# A nanobody against an Amycolatopsis carrier domain-containing protein

Target, a carrier domain-containing protein from Amycolatopsis: MSIDEFLEIVARECGLYLTQDDLRTDFDQLPRWDSFHLLKLLSAFEAATGRPLSATRFLESRSLADLHAQVGTTE

Starting nanobody, numbered sequentially like the target: QVQLVESGGGLVQAGDSLRLSCAASGRTFGDYLDGWFRQALGKEREFVAVIRSSGGPTYYTDSVKGRFTISRDNAKNTVYLQMNSLKPEDTAVYYCARIPANMREFFLRGLPLVYWGQGTQVTVSS

The two are predicted to dock like this:
């Protein structure tokens, strides 16, 4: 999944309009980040990639970059 | 500090209903989510449903929308999953979980991000 597609899904599901620089920001520095958003993204990324993702790893992620790495490329 | 105990699993036939219960004990500070997850043999643990500690809003994975309902009884500190129209693909170990709504405080404190129950088996035969 491209970075642009990833950020589009984040904007659609969470209402957060972020840039590539924001990917490296830890969740503890994102003032509106909520675990509810994380679960919505898990479902949206499973639908977009067509493959199951580990809920356990998703819930332990610390940044958007960590999430992007888990959804990865489809190669 | 938080203990979650699932119950209500069993063997049923396709089309049947089951209700799972998750009884929580111990202290949880701040706002949190209670959720249900499931893991079929050889697969990743997947999200099923979640409810905020205040008793709304809820969210469901697409495969269970319209069939499963999550609810909460605050007086009993218990979360339920009503599963209707069960299918063989719903067969899994179902886990209850408690997740802090504000993950930042839990990262800073080094506490567990998620409290998991032990799981209850649900088997749906065709």
């Amino acid at each position: 999944m491209s970075i642009d597609e990833f950020l589009e899904i984040v904007a659609r599901e969470c209402g957060l309009y972020l840039t590539q620089d924001d990917l490296r920001t830890d969740f503890d520095q994102l003032p509106r980040w909520d675990s509810f958003h994380l679960l919505k993204l898990l479902s949206a990324f499973e639908a977009a990639t067509g493959r199951p993702l580990s809920a356990t790893r998703f819930l332990e992620s610390r940044s958007l970059a960590d999430l992007h790495a888990q959804v990865g490329t489809t190669e | 500090q938080v203990q979650l105990v699932e119950s209500g699993g069993g063997l049923v036939q396709a089309g049947d209903s089951l209700r799972l219960s998750c009884a929580a004990s111990g202290r949880t500070f701040g706002d949190y989510l209670d959720g249900w997850f499931r893991q079929a043999l050889g697969k990743e643990r997947e999200f099923v449903a979640v409810i905020r500690s205040s008793g709304g809003p809820t969210y469901y994975t697409d495969s269970v929308k319209g069939r499963f309902t999550i609810s909460r009884d605050n007086a009993k500190n218990t979360v339920y999953l009503q599963m209707n129209s069960l299918k063989p693909e719903d067969t899994a170990v179902y886990y209850c979980a408690r997740i802090p709504a504000n993950m930042r405080e839990f990262f800073l404190r080094g506490l567990p991000l998620v409290y998991w129950g032990q799981g209850t088996q649900v088997t749906v035969s065709s």

All structures and binding effects here are computed predictions, not laboratory measurements.

## The CDR2 and CDR3 loops

The first candidate makes two binder changes, Pro57Glu in CDR2 and Met103Tyr in CDR3. Pro57 rests on target Phe36, and Met103 on target Leu38. With both changes, the complex is predicted to form more readily, so this becomes the parent, the design on which further changes are made. Glu57 stays against Phe36, while Tyr103 adds target Phe27 and Asp28. The broad ring may fill this site better, though neither change is tested alone.

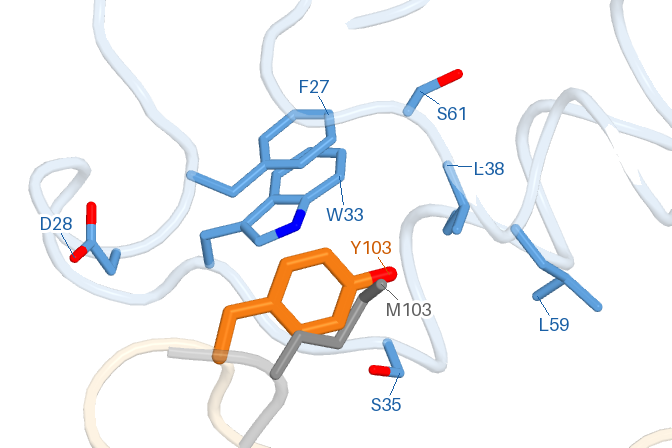
Met103Tyr near target Phe27, Asp28 and Leu38, with the old side chain gray, the new one orange and target residues blue. Dashes in these pictures mark polar contacts in a single prediction; only those that persist from model to model count as bonds in the text.

Tyr103Val shrinks that ring, while Val114Phe enlarges a CDR3 residue touching target Leu59. The pair likely disfavors complex formation and is dropped. Val103 shifts to Leu59 and Phe114 adds target Ala55 and Thr56, but binder Phe37 loses target Leu39 and Leu59. The new bulk may disturb framework packing.

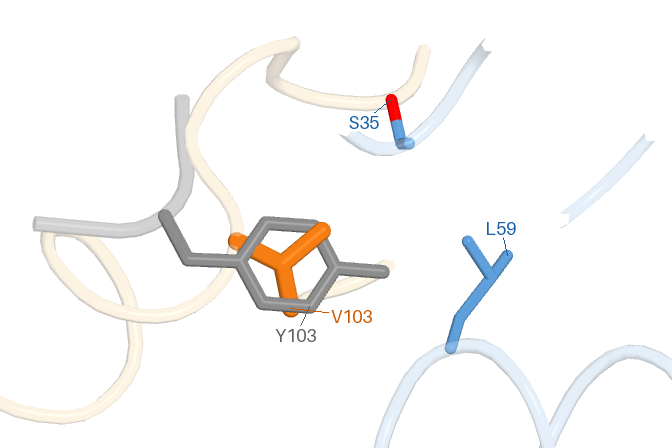
Tyr103Val near target Ser35 and Leu59, with the old binder overlaid on the new pose.

Phe107Leu replaces a CDR3 ring lying against target Asp28 and Arg62. The interface is plausibly as stable as before, and the parent stays. Leu107 keeps only Asp28, suggesting that the Arg62 contact adds little here.

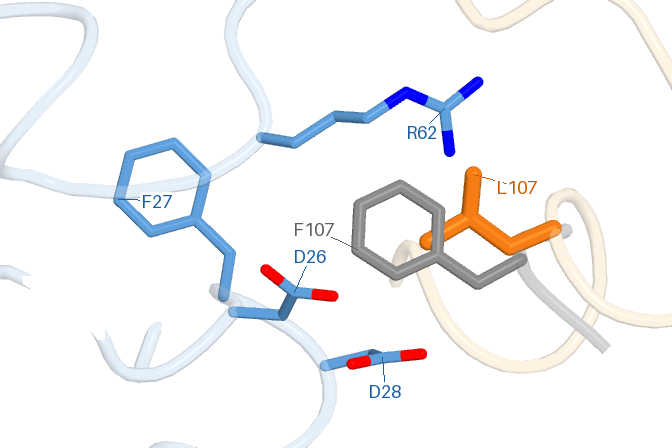
Phe107Leu near target Asp28 and Arg62.

## Around target Phe36 and Asp34

Glu57Tyr and Tyr59Trp alter two CDR2 residues on target Phe36; Tyr59 also touches target Leu39 and Lys40. Predicted binding holds, and neither is kept. Both new rings meet only Phe36, so greater aromatic size brings no wider coverage.

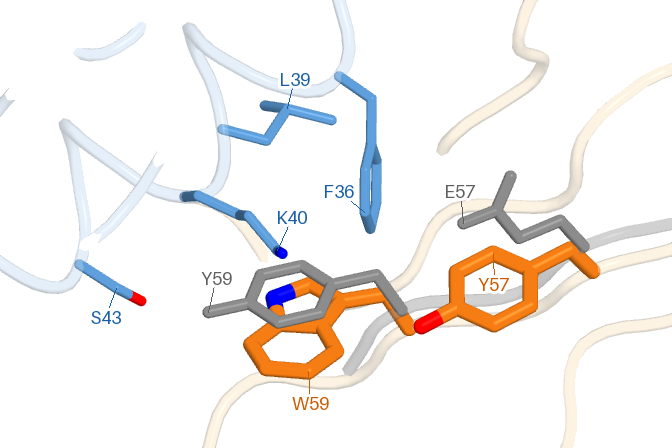
Glu57Tyr and Tyr59Trp near target Phe36, Leu39 and Lys40.

Next come Ala101Leu and Arg104Tyr in CDR3. Ala101 forms a backbone hydrogen bond with target Ser35, and Arg104 merely grazes target Asp28 and Gln29. Modelled affinity is neither gained nor lost, leaving the parent in place. Leu101 keeps the bond and adds target Asp34 and Phe36, while Tyr104 finds no lasting partner. Binder Arg52 loses its salt bridge to Asp34, perhaps cancelling the added packing.

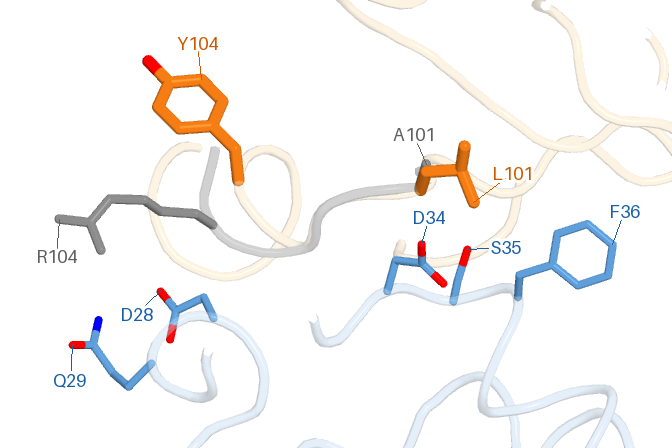
Ala101Leu and Arg104Tyr near target Asp28, Asp34, Ser35 and Phe36.

## CDR3 beside target Asp28 and Ser35

Phe107Tyr adds a hydroxyl to the ring on target Asp28 and Arg62, and Leu108Arg charges a position with no regular target contact. Predicted affinity stands level with the parent's, and both are set aside. Tyr107 touches only Asp28, and Arg108 remains unengaged, consistent with tolerant positions.

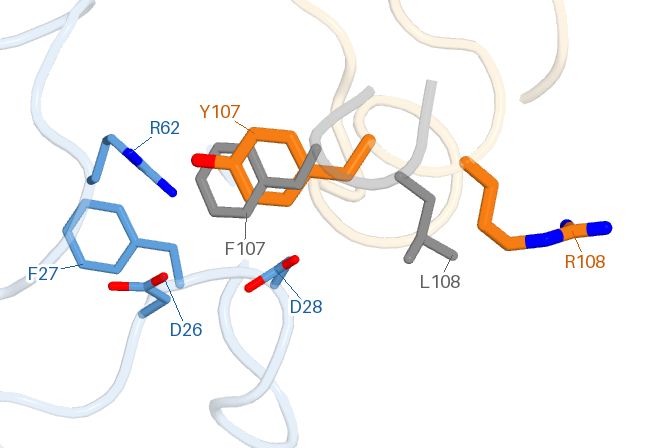
Phe107Tyr and Leu108Arg, with target Asp28 and Arg62.

Another candidate pairs Phe107Tyr with Tyr103Leu, removing the ring on target Phe27, Asp28 and Leu38. The modelled complex forms as readily, so the parent stays. Leu103 retains just Phe27, and Tyr107 just Asp28. A smaller hydrophobic residue apparently suffices at 103 in this setting.

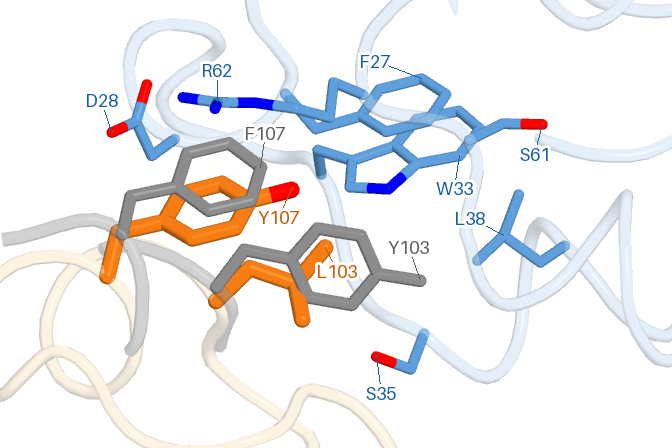
Tyr103Leu and Phe107Tyr near target Phe27, Asp28 and Arg62.

Tyr103Lys replaces the same ring, alongside Pro100Met at a residue whose backbone bonds to target Ser35. Together they likely leave complex formation unaffected, and are not retained. Met100 preserves the bond, which needs no particular side chain. Lys103 hydrogen-bonds to the backbone of target Leu59 and Ser61, possibly compensating for lost packing.

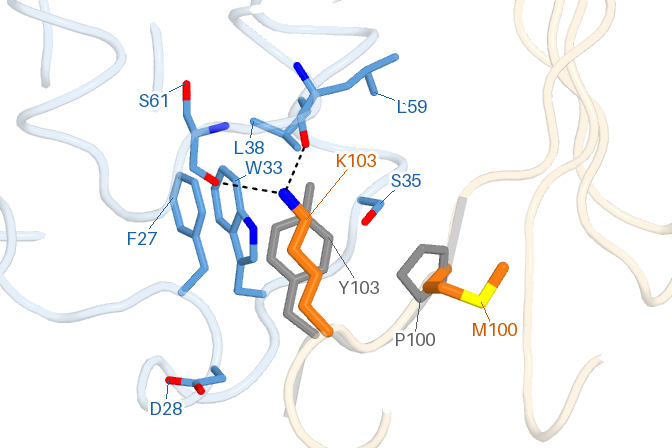
Tyr103Lys and Pro100Met near target Ser35, Leu59 and Ser61.

Arg52Asn and Ala101Pro follow. In CDR2, Arg52 pairs with target Asp34 and touches Phe36; Ala101 bonds to the backbone of target Ser35. The resulting interface is plausibly less stable, and both are discarded. Asn52 loses its partners, and Pro101 only brushes Asp34 and Ser35. Asparagine lacks arginine's charge and reach, and proline has no backbone NH to donate, so either could be responsible.

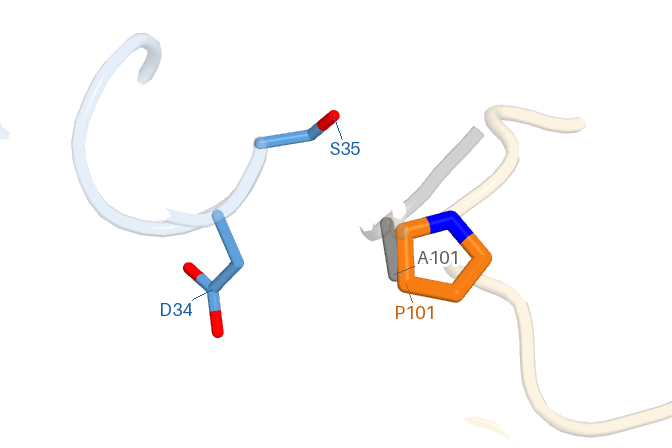
Ala101Pro beside target Asp34 and Ser35.

## The middle of CDR3

Phe106Tyr adds a hydroxyl to a binder residue with no persistent target contact. Predicted binding improves, making this the parent. Tyr106 also lacks a steady partner, so its own contacts do not explain the gain. Elsewhere, binder Tyr103 gains a hydrogen bond to target Trp33 and binder Glu44 meets target Pro52, hinting at an indirect adjustment.

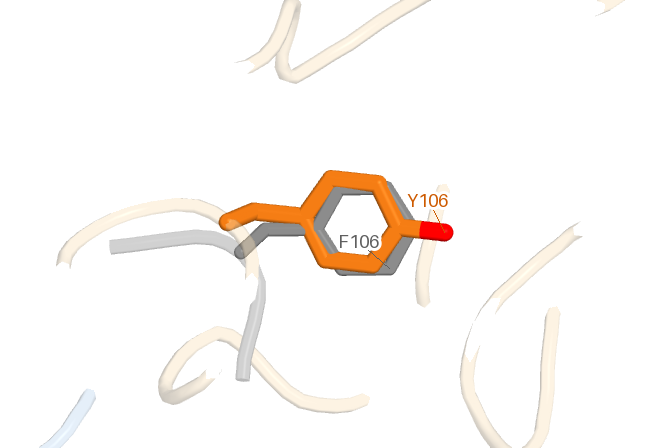
Phe106Tyr, with no target residue near enough to draw.

Tyr103Leu and Leu108Arg are now combined. Tyr103 touches target Phe27, Asp28, Trp33 and Ser35, while Leu108 has no steady partner. Affinity is gained in the prediction, and both carry forward. Leu103 keeps only Phe27 and Asp28, and Arg108 stays unengaged, leaving the gain unexplained by contacts. Each change appeared earlier in a neutral pair, so context seems to matter.

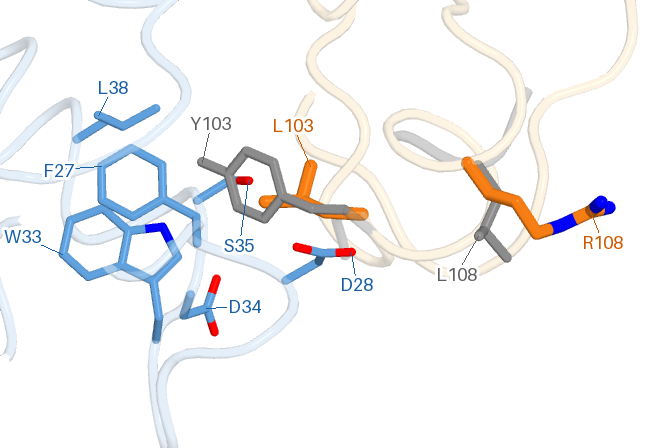
Tyr103Leu and Leu108Arg, with target Phe27, Asp28, Trp33 and Ser35.

Leu103Tyr restores the ring where leucine touches target Phe27 and Asp28, while Leu113Tyr replaces a CDR3 contact with target Glu60. Computed affinity stands below that of the parent, which stays. Tyr103 meets target Phe27, Ser35 and Leu38. Tyr113 hydrogen-bonds to target Arg62 as binder Phe107 loses Arg62 and Asp26, so the two rings may compete.

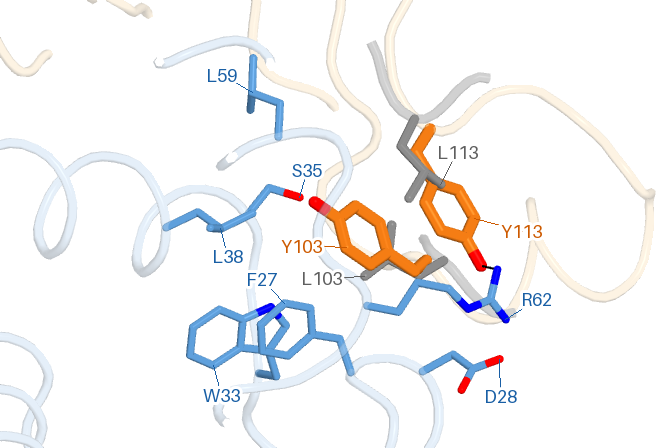
Leu103Tyr and Leu113Tyr near target Phe27, Ser35, Leu38 and Arg62.

Leu103Tyr is tried again, this time with Arg109Gly, which removes a side chain lacking steady target contact. This complex is expected to form more readily, and the candidate becomes the parent. Tyr103 spreads over target Phe27, Asp28, Trp33, Asp34 and Ser35. Binder Arg45 and Ala101 regain backbone bonds to target Ala55 and Ser35, respectively. Gly109 has no steady contact, but its flexibility may help the loop settle; the individual contributions are unresolved.

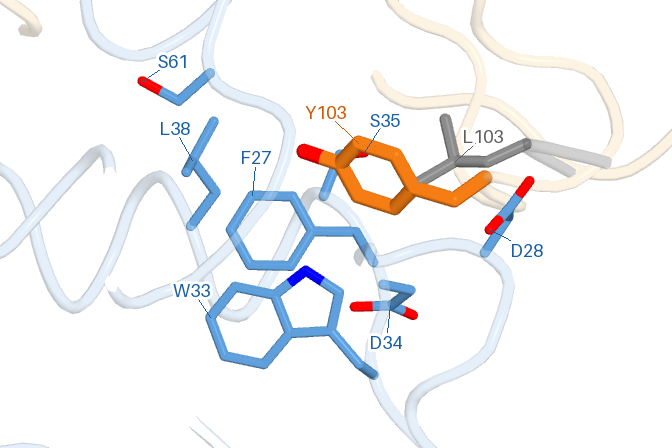
Leu103Tyr near target Phe27, Asp28, Trp33, Asp34 and Ser35.

## The target's Leu59 and Trp33 surfaces

Phe107Trp enlarges a ring that now lies on target Glu60 and Arg62. It likely leaves complex formation unaffected and is not adopted. Trp107 adds target Ser61, again suggesting a tolerant position.

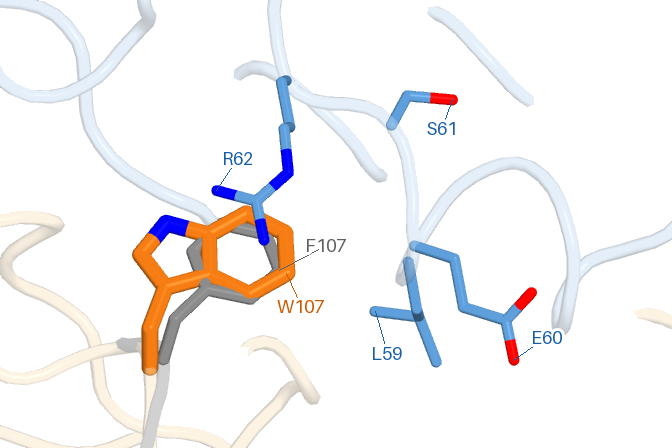
Phe107Trp near target Glu60, Ser61 and Arg62.

Tyr103Leu and Tyr106Leu replace two binder rings. Tyr103 covers the patch around target Trp33, while Tyr106, in this parent, lies on target Leu59 and hydrogen-bonds to its backbone. The interface is plausibly far less stable, and the pair is dropped. Leu103 keeps most of its patch, but Leu106 only skims target Ser35 and Leu59, and binder Trp116 loses Leu59. Weaker coverage of Leu59 is a likely cause.

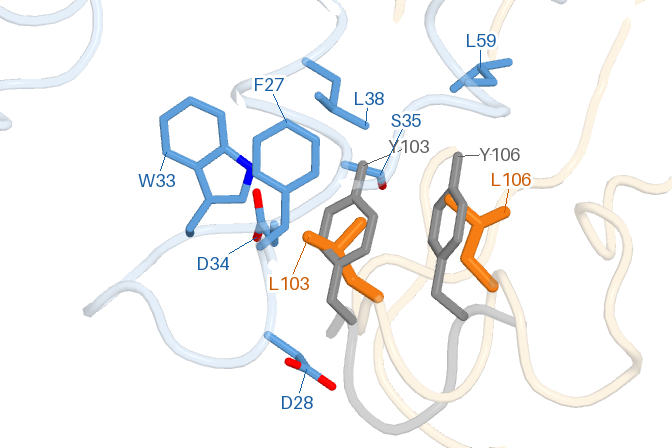
Tyr103Leu and Tyr106Leu near target Phe27, Trp33, Ser35 and Leu59.

Glu57Ser shortens the binder residue on target Phe36, and Tyr103Met replaces the ring by target Trp33. Predicted binding worsens sharply, so the parent stays. Ser57 scarcely reaches Phe36, while Met103 keeps the tyrosine's partners. Binder Ile99 and Phe107 lose target Leu59 and Glu60, respectively. Thinner packing at several points may explain the drop.

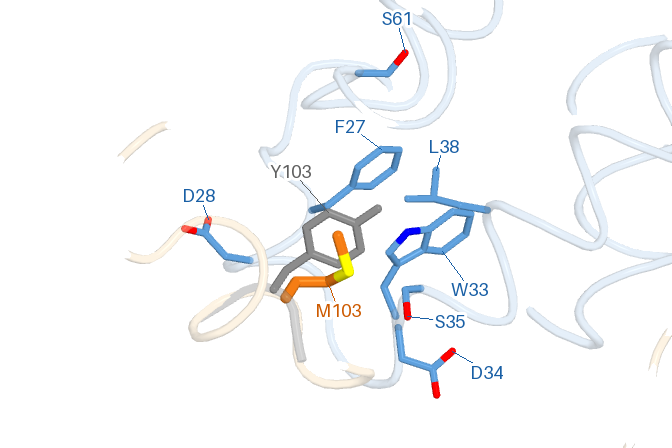
Tyr103Met near target Phe27, Asp28, Trp33, Asp34 and Ser35.

Pro100Asp alters a residue bonded through its backbone to target Ser35, and Tyr106Leu removes the ring on target Leu59. Much of the modelled affinity is lost, and neither is kept. Asp100 retains its bond, but Leu106 disengages. Binder Phe107 and Pro112 lose target Glu60, and binder Gly110 loses its bond to target Arg62, suggesting that this stretch of CDR3 loosens.

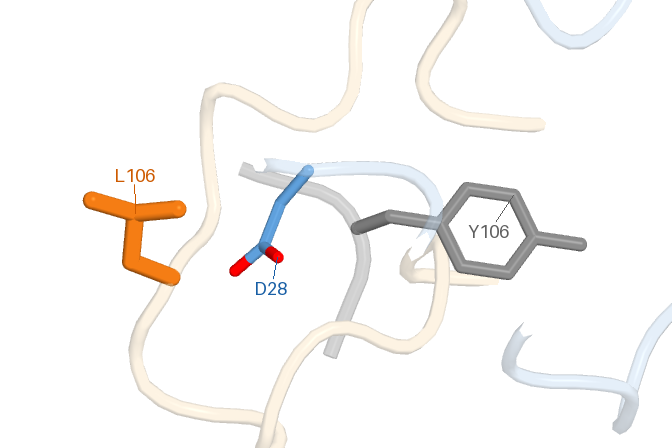
Tyr106Leu with target Asp28, the old binder overlaid on the new pose.

Tyr103Leu, at the Trp33 patch of the target, is paired with Tyr106Phe, which removes only the hydroxyl from the ring on target Leu59. Predicted affinity stands far below that of the parent, which is retained. Leu103 keeps the same partners, and Phe106 still touches Leu59 but loses the hydrogen bond. This implicates the hydroxyl, although Leu103 may share the cost.

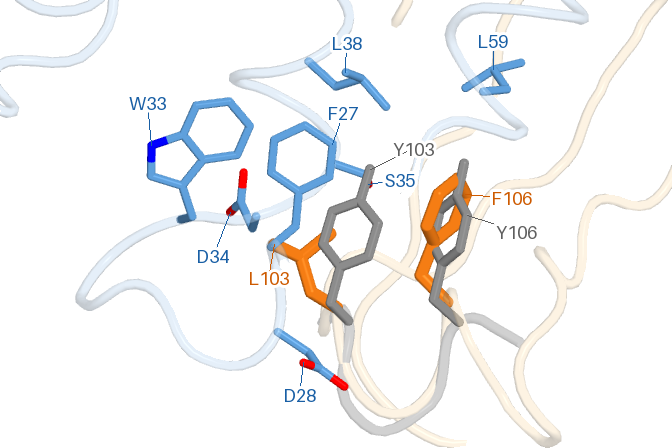
Tyr103Leu and Tyr106Phe near target Phe27, Trp33, Ser35 and Leu59.

## What the target favors

The best design carries Pro57Glu, Met103Tyr, Phe106Tyr, Leu108Arg and Arg109Gly. It has a confidently modelled interface and is predicted to bind far better than the start.

Its sequence: QVQLVESGGGLVQAGDSLRLSCAASGRTFGDYLDGWFRQALGKEREFVAVIRSSGGETYYTDSVKGRFTISRDNAKNTVYLQMNSLKPEDTAVYYCARIPANYREYFRGGLPLVYWGQGTQVTVSS

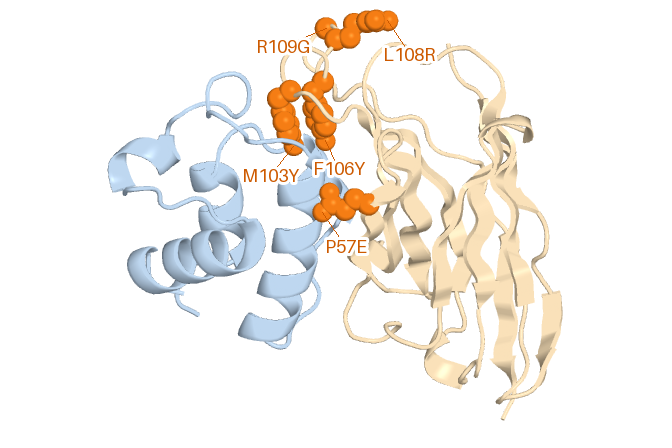
The whole final complex, target pale blue and binder pale orange, with changed side chains as orange spheres.

The predictions favor hydrophobic coverage of target Phe36, Leu39 and Leu59, supplied by binder Leu33, Phe37, Phe47, Val50, Tyr59, Ile99 and Trp116. Polar links complete the interface: binder Arg52 pairs with target Asp34, and the backbones of binder Arg45 and Ala101 bond to target Ala55 and Ser35.

In the binder's CDR3, tyrosine is favored at 106, where it offers both packing and a hydrogen bond to target Leu59. This is the only gain isolated by a single change. Position 103 suits tyrosine in the final loop, though leucine serves in earlier ones. Position 107 accepts several large hydrophobic side chains, and Arg108 and Gly109 accompany gains without steady target contact.

The predictions argue against replacing binder Tyr106 and, on evidence from paired changes only, against short residues at 52 and 57, proline at 101, valine at 103 and aromatic bulk at 113 or 114.